User: The target is a DUF1801 domain-containing protein from Actinomycetes bacterium.

Target sequence: MSATPEIAEYNAALEPAQRVLCERLEQIFGRAMPEATSKVWHAHPVWFIDGNPIVGYATRKDGICVLFWSGQSFATPGLKATGSFQAAEYWASPDGEIDEAKLERWLADAQRIQWNYRDIRSNRGLVKLTGF

Starting nanobody: QVQLQESGGGLVQAGGSLRLSCAASGRTDELYGVGWFRQAPGKEREFVAAILWIVDWANYADSVKGRFTISRDNAKNTVYLQMNSLKPEDTAVYYCAASDDFGDMDDYDYWGQGTQVTVSS

Structure prediction before any mutation:
Amino acid sequence: MSATPEIAEYNAALEPAQRVLCERLEQIFGRAMPEATSKVWHAHPVWFIDGNPIVGYATRKDGICVLFWSGQSFATPGLKATGSFQAAEYWASPDGEIDEAKLERWLADAQRIQWNYRDIRSNRGLVKLTGF
Amino acid sequence: QVQLQESGGGLVQAGGSLRLSCAASGRTDELYGVGWFRQAPGKEREFVAAILWIVDWANYADSVKGRFTISRDNAKNTVYLQMNSLKPEDTAVYYCAASDDFGDMDDYDYWGQGTQVTVSS
């Protein structure tokens, strides 16, 4: 499994500790979501299923923020709601500790619980996807 | 559909600070991102900073990282650009821009009129 060139370049430009964390996140996301496509979107690595944003990460001064676009609706607890819609975040410690078991459960939720960001304009709002 | 109004430009000495504002009105509930661009005389317009409206993520051009901060005030539908440690090379017309098209990173459909920032040495 290889990173896309854009995401590899993004990670290579990070401070060493953050680079290690983000490279690990990329491996976990790719393994959990083999059907997903990925790119740097609005200057952040983001994974998409059928063009809908699922999960991404951003660097911060104090660590790495992992954001799930539909995370407020997940069955697995532990994400903190953020933004004005359905997103929720997990904060990966700057000391490199990632709760991979919890992350895998959130990624499983993310593939079956999605709000439709791709079509938010034509739907005149955020509508939950069905048929999972 | 979306109107953007910049304010806060002016003349400042090198090392100084300015805060630009971009007030958005109209169908702002459809926006994916709001950003700042700048254009110096004789140069192409360049990206400065952007914030995703939906998830409040921010990103910056390398030339401004650590000096500029983009932020959003949800209650006022306003995006700010705090510019610290200004340099003469930051002199430009600064434009606010907004996108309501999900798929394109550089597809900004709505633009403000621009505000002049001049940094004297």

Advisor: Every structure and binding outcome here comes from prediction, not measurement.

User: Are I54W and W57I, both in CDR2, predicted to make this nanobody a weaker binder?

Advisor: Yes, it is predicted to be weaker. Binder Ile54 rests on target Phe85 and Tyr117, while binder Trp57 covers target His44, Gly56, Tyr57, Ala58, Leu67 and Trp69. The variant cannot be placed reliably, perhaps because each site needs its own side-chain size. The starting design remains the template, the best design so far.

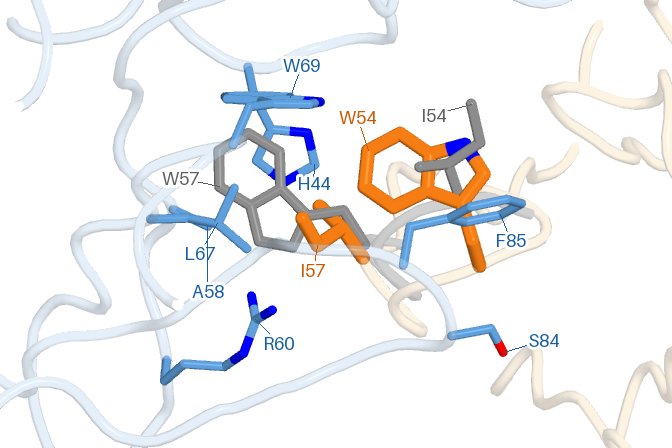
W57I and I54W are overlaid on the earlier pose, old side chains gray and new orange, with target His44, Leu67 and Phe85 in blue. Dashes in these pictures mark polar contacts in a single prediction; only those that persist from model to model count as bonds in the text.

User: What would you expect N59G in CDR2 and D100E in CDR3 to do to binding?

Advisor: Probably nothing, by prediction, so the template stays. Binder Gly59 only grazes target Ala43, where asparagine packs, and binder Glu100 keeps the salt bridge to target Arg121. The pose shifts, and a new bridge from binder Glu30 to that arginine may offset contacts lost elsewhere.

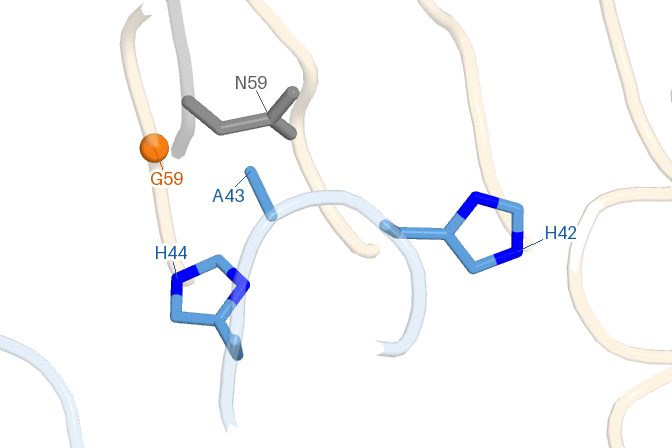
N59G is shown beside target His42, Ala43 and His44.

User: Would weaker binding be expected with V55I and D56H in CDR2, plus F102Y and G103Q in CDR3?

Advisor: No, comparable binding is predicted, and none is kept. Binder Ile55 covers target Leu67 and Trp69 as valine does, and binder Tyr102 holds target Trp41, Pro53 and Tyr117 but loses Phe48 and Arg118. Binder His56 reaches target Gly83, while binder Gln103 only skims the surface.

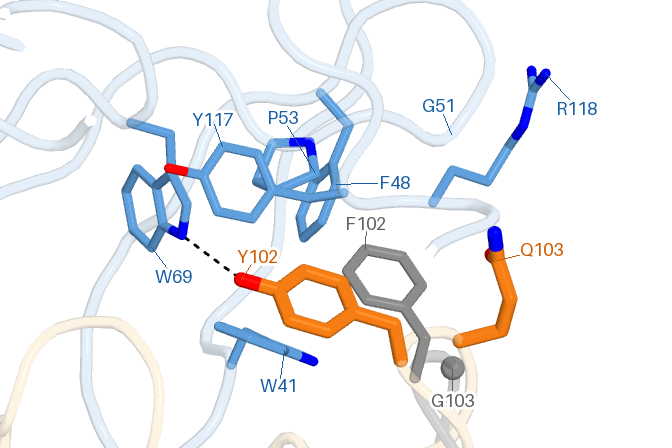
F102Y and G103Q appear with target Trp41, Pro53, Tyr117 and Arg118.

User: In what direction, if any, would I54L in CDR2 and D106G in CDR3 move binding?

Advisor: Upward, by prediction, and both swaps enter the template. Binder Leu54 keeps target Phe85 and trades Tyr117 for Ile120. Binder Gly106 brushes target Lys39 and Trp41, where aspartate makes no lasting contact. Leucine's different branching may suit this hydrophobic patch, but the pose also shifts, and neither swap can take sole credit.

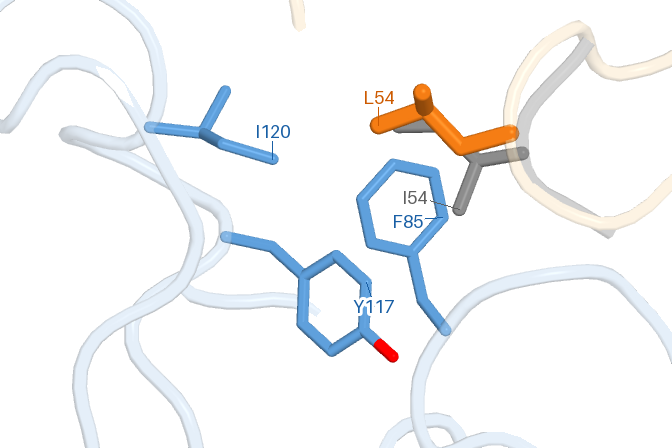
I54L is shown with target Phe85, Tyr117 and Ile120.

User: Does L54S, with D100R, F102Y and Y108F in CDR3, weaken predicted binding?

Advisor: Yes, predicted binding is far weaker, with no dependable pose, so the template stands. Serine is probably too small and polar to replace leucine against target Phe85 and Ile120. Binder Arg100 could repel target Arg121, and binder Phe108 lacks the hydroxyl that likely bonds tyrosine to target His42.

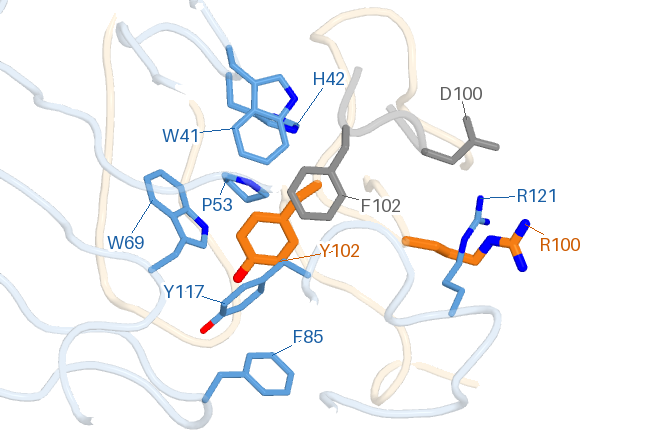
F102Y and D100R appear with target Trp41, Tyr117 and Arg121.

User: What should D29P in CDR1 and L52I in CDR2 do to binding strength?

Advisor: No change is expected, and neither is adopted. Binder position 29 has no stable contact either way. Binder Ile52 meets target Trp41, His42, His44 and Trp69 just as leucine does, suggesting that this aromatic cluster accepts either shape.

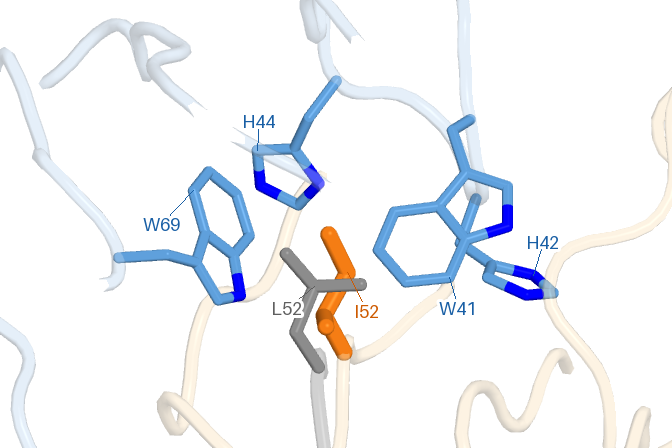
L52I is shown among target Trp41, His42, His44 and Trp69.

User: Would a variant with E30D in CDR1 and G103S in CDR3 be predicted to bind less well than the template?

Advisor: No, similar binding is expected, so the template is unchanged. Binder Asp30 keeps glutamate's contacts with target Arg121 and adds a salt bridge, without evident benefit. Binder Ser103 preserves a hydrogen bond to target Lys39 through its backbone, which needs no particular side chain.

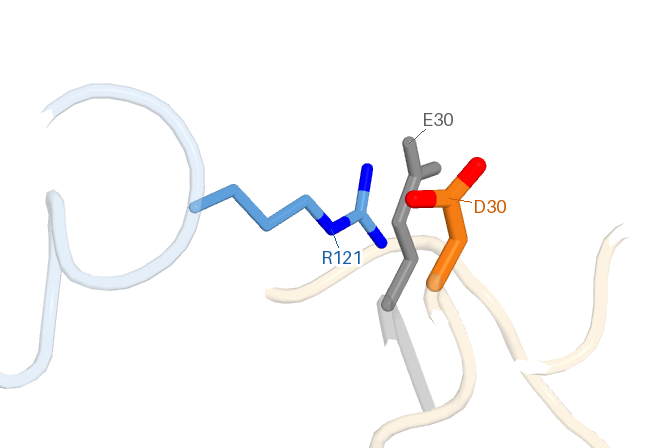
E30D is shown beside target Arg121.

User: Which way, if any, would the CDR3 swaps F102M and Y108I move binding?

Advisor: Downward in the prediction, and both are dropped. In the template, binder Phe102 lies against target Trp41, Pro53, Tyr117 and Arg118, while binder Tyr108 packs and hydrogen-bonds with target His42. Losing both flat rings may spoil that fit, though the variant has no trustworthy pose to show it.

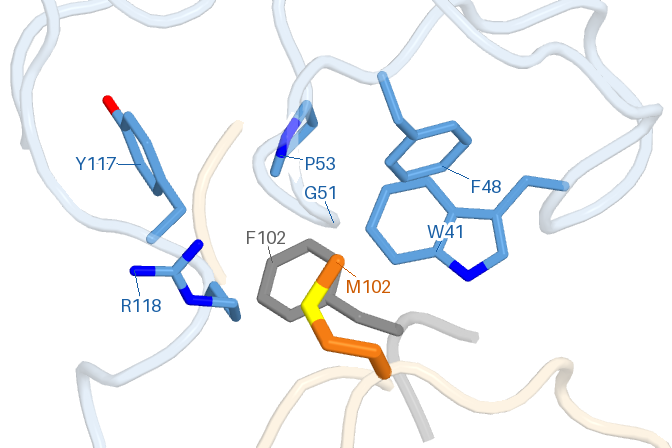
F102M appears with target Trp41, Pro53, Tyr117 and Arg118.

User: Are Y32Q in CDR1 and W57F in CDR2 expected to make a weaker binder?

Advisor: No, a far stronger one is predicted, and it becomes the template. Binder Phe57 retains target His44, Tyr57, Ala58, Cys65 and Leu67, giving up tryptophan's contacts with Gly56, Val66 and Glu89. The backbones of binder Phe57 and Asn59 now hydrogen-bond to target His44, so the smaller ring may let CDR2 settle better. Binder Gln32 sheds tyrosine's packing against target Trp41, Ile120 and Arg121. This step does not separate the two swaps' effects.

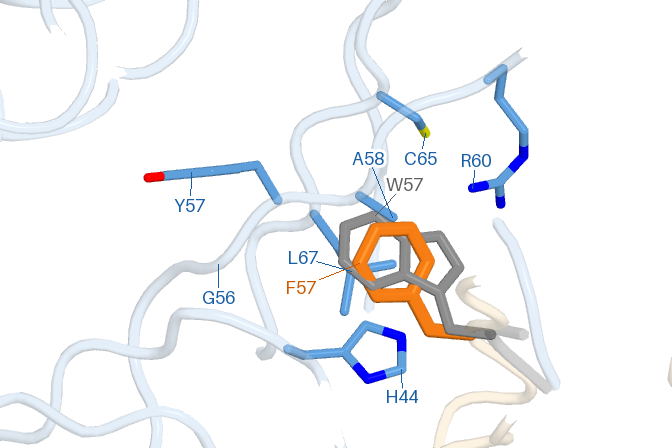
W57F is shown with target His44, Tyr57, Ala58, Cys65 and Leu67.

User: What would you expect from F57H in CDR2 and Y108L in CDR3?

Advisor: Much weaker binding is expected, so the template holds. Binder His57 keeps the backbone bond to target His44 but loses Cys65, and binder Leu108 scarcely reaches target His42. A more polar ring at 57 and the missing ring at 108 could both contribute.

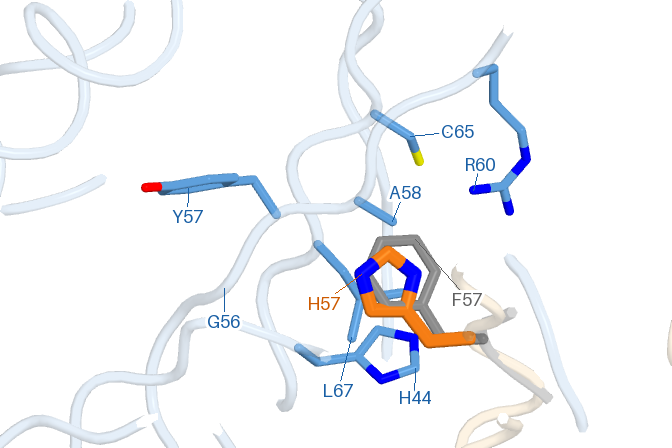
F57H appears with target His44, Tyr57, Cys65 and Leu67.

User: Would poorer binding be expected from E30S in CDR1, V55F and A58T in CDR2, and S99N in CDR3?

Advisor: Yes, far weaker binding is predicted, and all are discarded. Binder Ser30 loses the salt bridge to target Arg121. Binder Phe55 leaves target Leu67 and reaches Phe85 and Tyr117, while the backbone bond of binder residue 58 moves from target Arg60 to His44. Extra bulk may unsettle CDR2, outweighing binder Asn99's new packing against target His42.

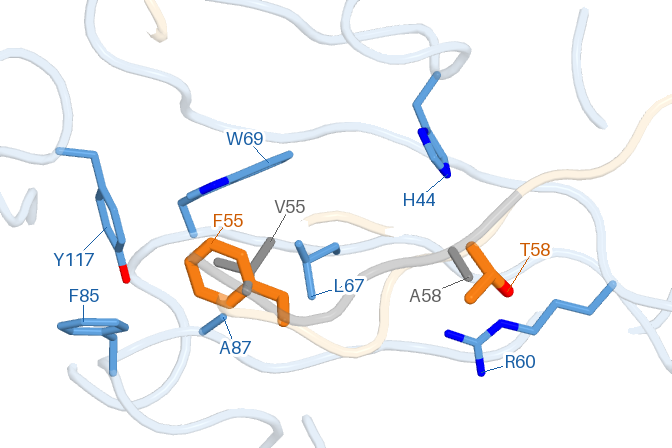
V55F and A58T are shown with target His44, Arg60, Leu67 and Phe85.

User: Where would E30D and G33A in CDR1, with S99D and D107E in CDR3, move binding?

Advisor: Upward, as modelled, and all join the template. Binder Asp30 maintains the salt bridge to target Arg121. The rest converge on target His42: binder Ala33 packs against it, Asp99 packs and hydrogen-bonds, and Glu107 grazes it. The backbone of binder Gly106 also gains a bond there. Enclosing this histidine plausibly explains the gain, though no swap is isolated.

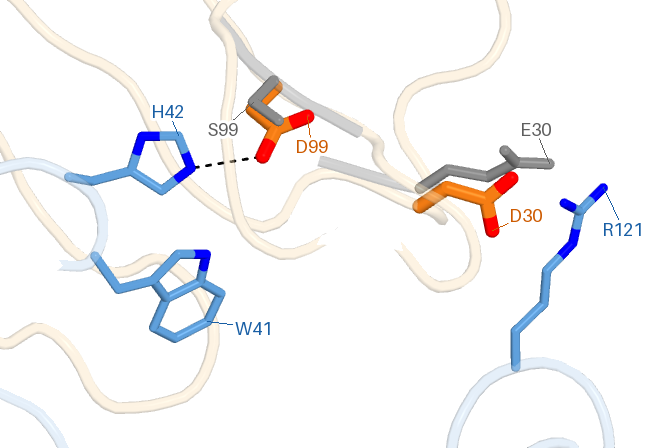
E30D and S99D appear with target Trp41, His42 and Arg121.

User: Do L54I in CDR2 and G106A in CDR3 weaken modelled binding?

Advisor: No, predicted binding is about the same, and the template stays. Binder Ile54 holds target Phe85 and Ile120 and adds Tyr117. Binder Ala106 exchanges a backbone bond to target His42 for packing against it and Trp41, possibly an even trade.

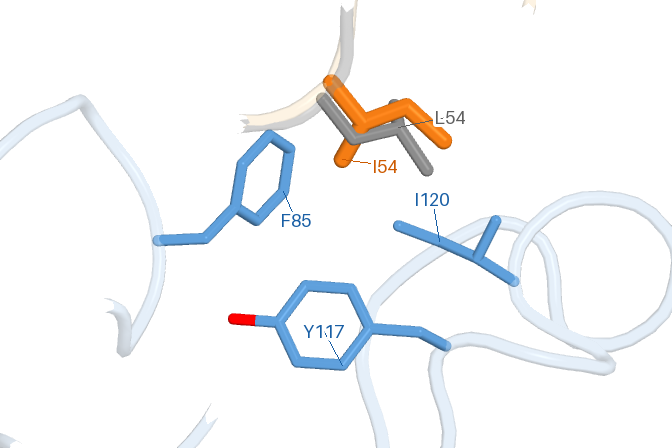
L54I is shown with target Phe85, Tyr117 and Ile120.

User: What would L54N and A58G in CDR2, plus D99Q and Y108F in CDR3, do to binding?

Advisor: They are expected to weaken it greatly, leaving no reliable pose, and none is kept. Binder Asn54 would put a polar amide against target Phe85 and Ile120. Binder Gln99 and Phe108 may disrupt the hydrogen bonds to target His42, and binder Gly58 may loosen the backbone that bonds to target Arg60.

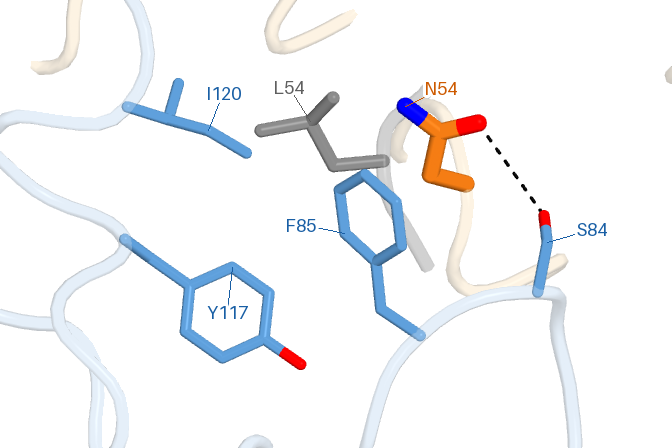
L54N appears with target Ser84, Phe85, Tyr117 and Ile120.

User: Would weaker binding be expected with F57P in CDR2 and F102Y in CDR3?

Advisor: Yes, much weaker binding is predicted, with no credible pose, so the template remains. Proline removes the ring that sits against target Tyr57 and Leu67, and it lacks a backbone NH, endangering the bond to target His44. It is the likelier cause, since binder Phe102 has no persistent contact in this template and F102Y is tolerated in an earlier step.

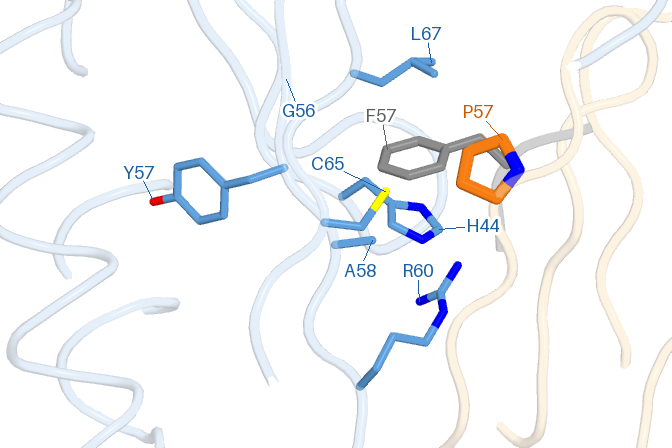
F57P is shown with target His44, Tyr57, Ala58 and Leu67.

User: Which design is best overall?

Advisor: The current template, predicted to bind far better than the start. It carries E30D, Y32Q, G33A, I54L, W57F, S99D, D106G and D107E.

Final sequence: QVQLQESGGGLVQAGGSLRLSCAASGRTDDLQAVGWFRQAPGKEREFVAAILWLVDFANYADSVKGRFTISRDNAKNTVYLQMNSLKPEDTAVYYCAADDDFGDMGEYDYWGQGTQVTVSS

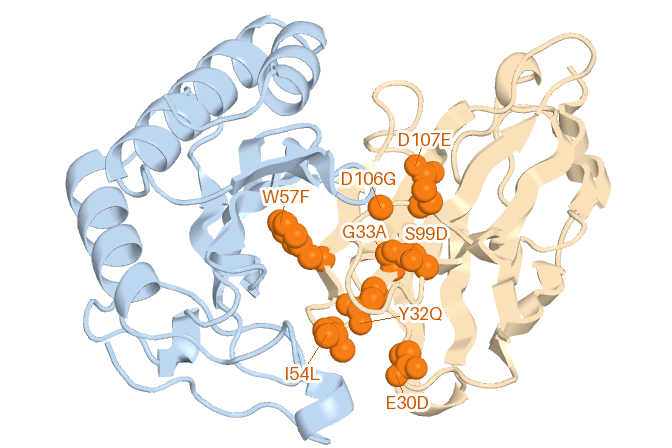
The whole final complex shows the target in pale blue and the binder in pale orange, with side chains that differ from the start as orange spheres.

User: What does this target want from a binder?

Advisor: The predictions favor a hydrophobic CDR2. That means phenylalanine at binder position 57 against target His44, Tyr57 and Leu67, leucine or isoleucine at binder positions 52 and 54, and valine or isoleucine at 55. They also favor surrounding target His42 with binder Ala33, Asp99 and Tyr108, and facing target Arg121 with an acidic residue at binder position 30.

On the binder, they argue against polar residues or tryptophan at 54, phenylalanine at 55, isoleucine, histidine or proline at 57, and replacing Tyr108. Every step combines swaps, so each single-position preference remains an inference.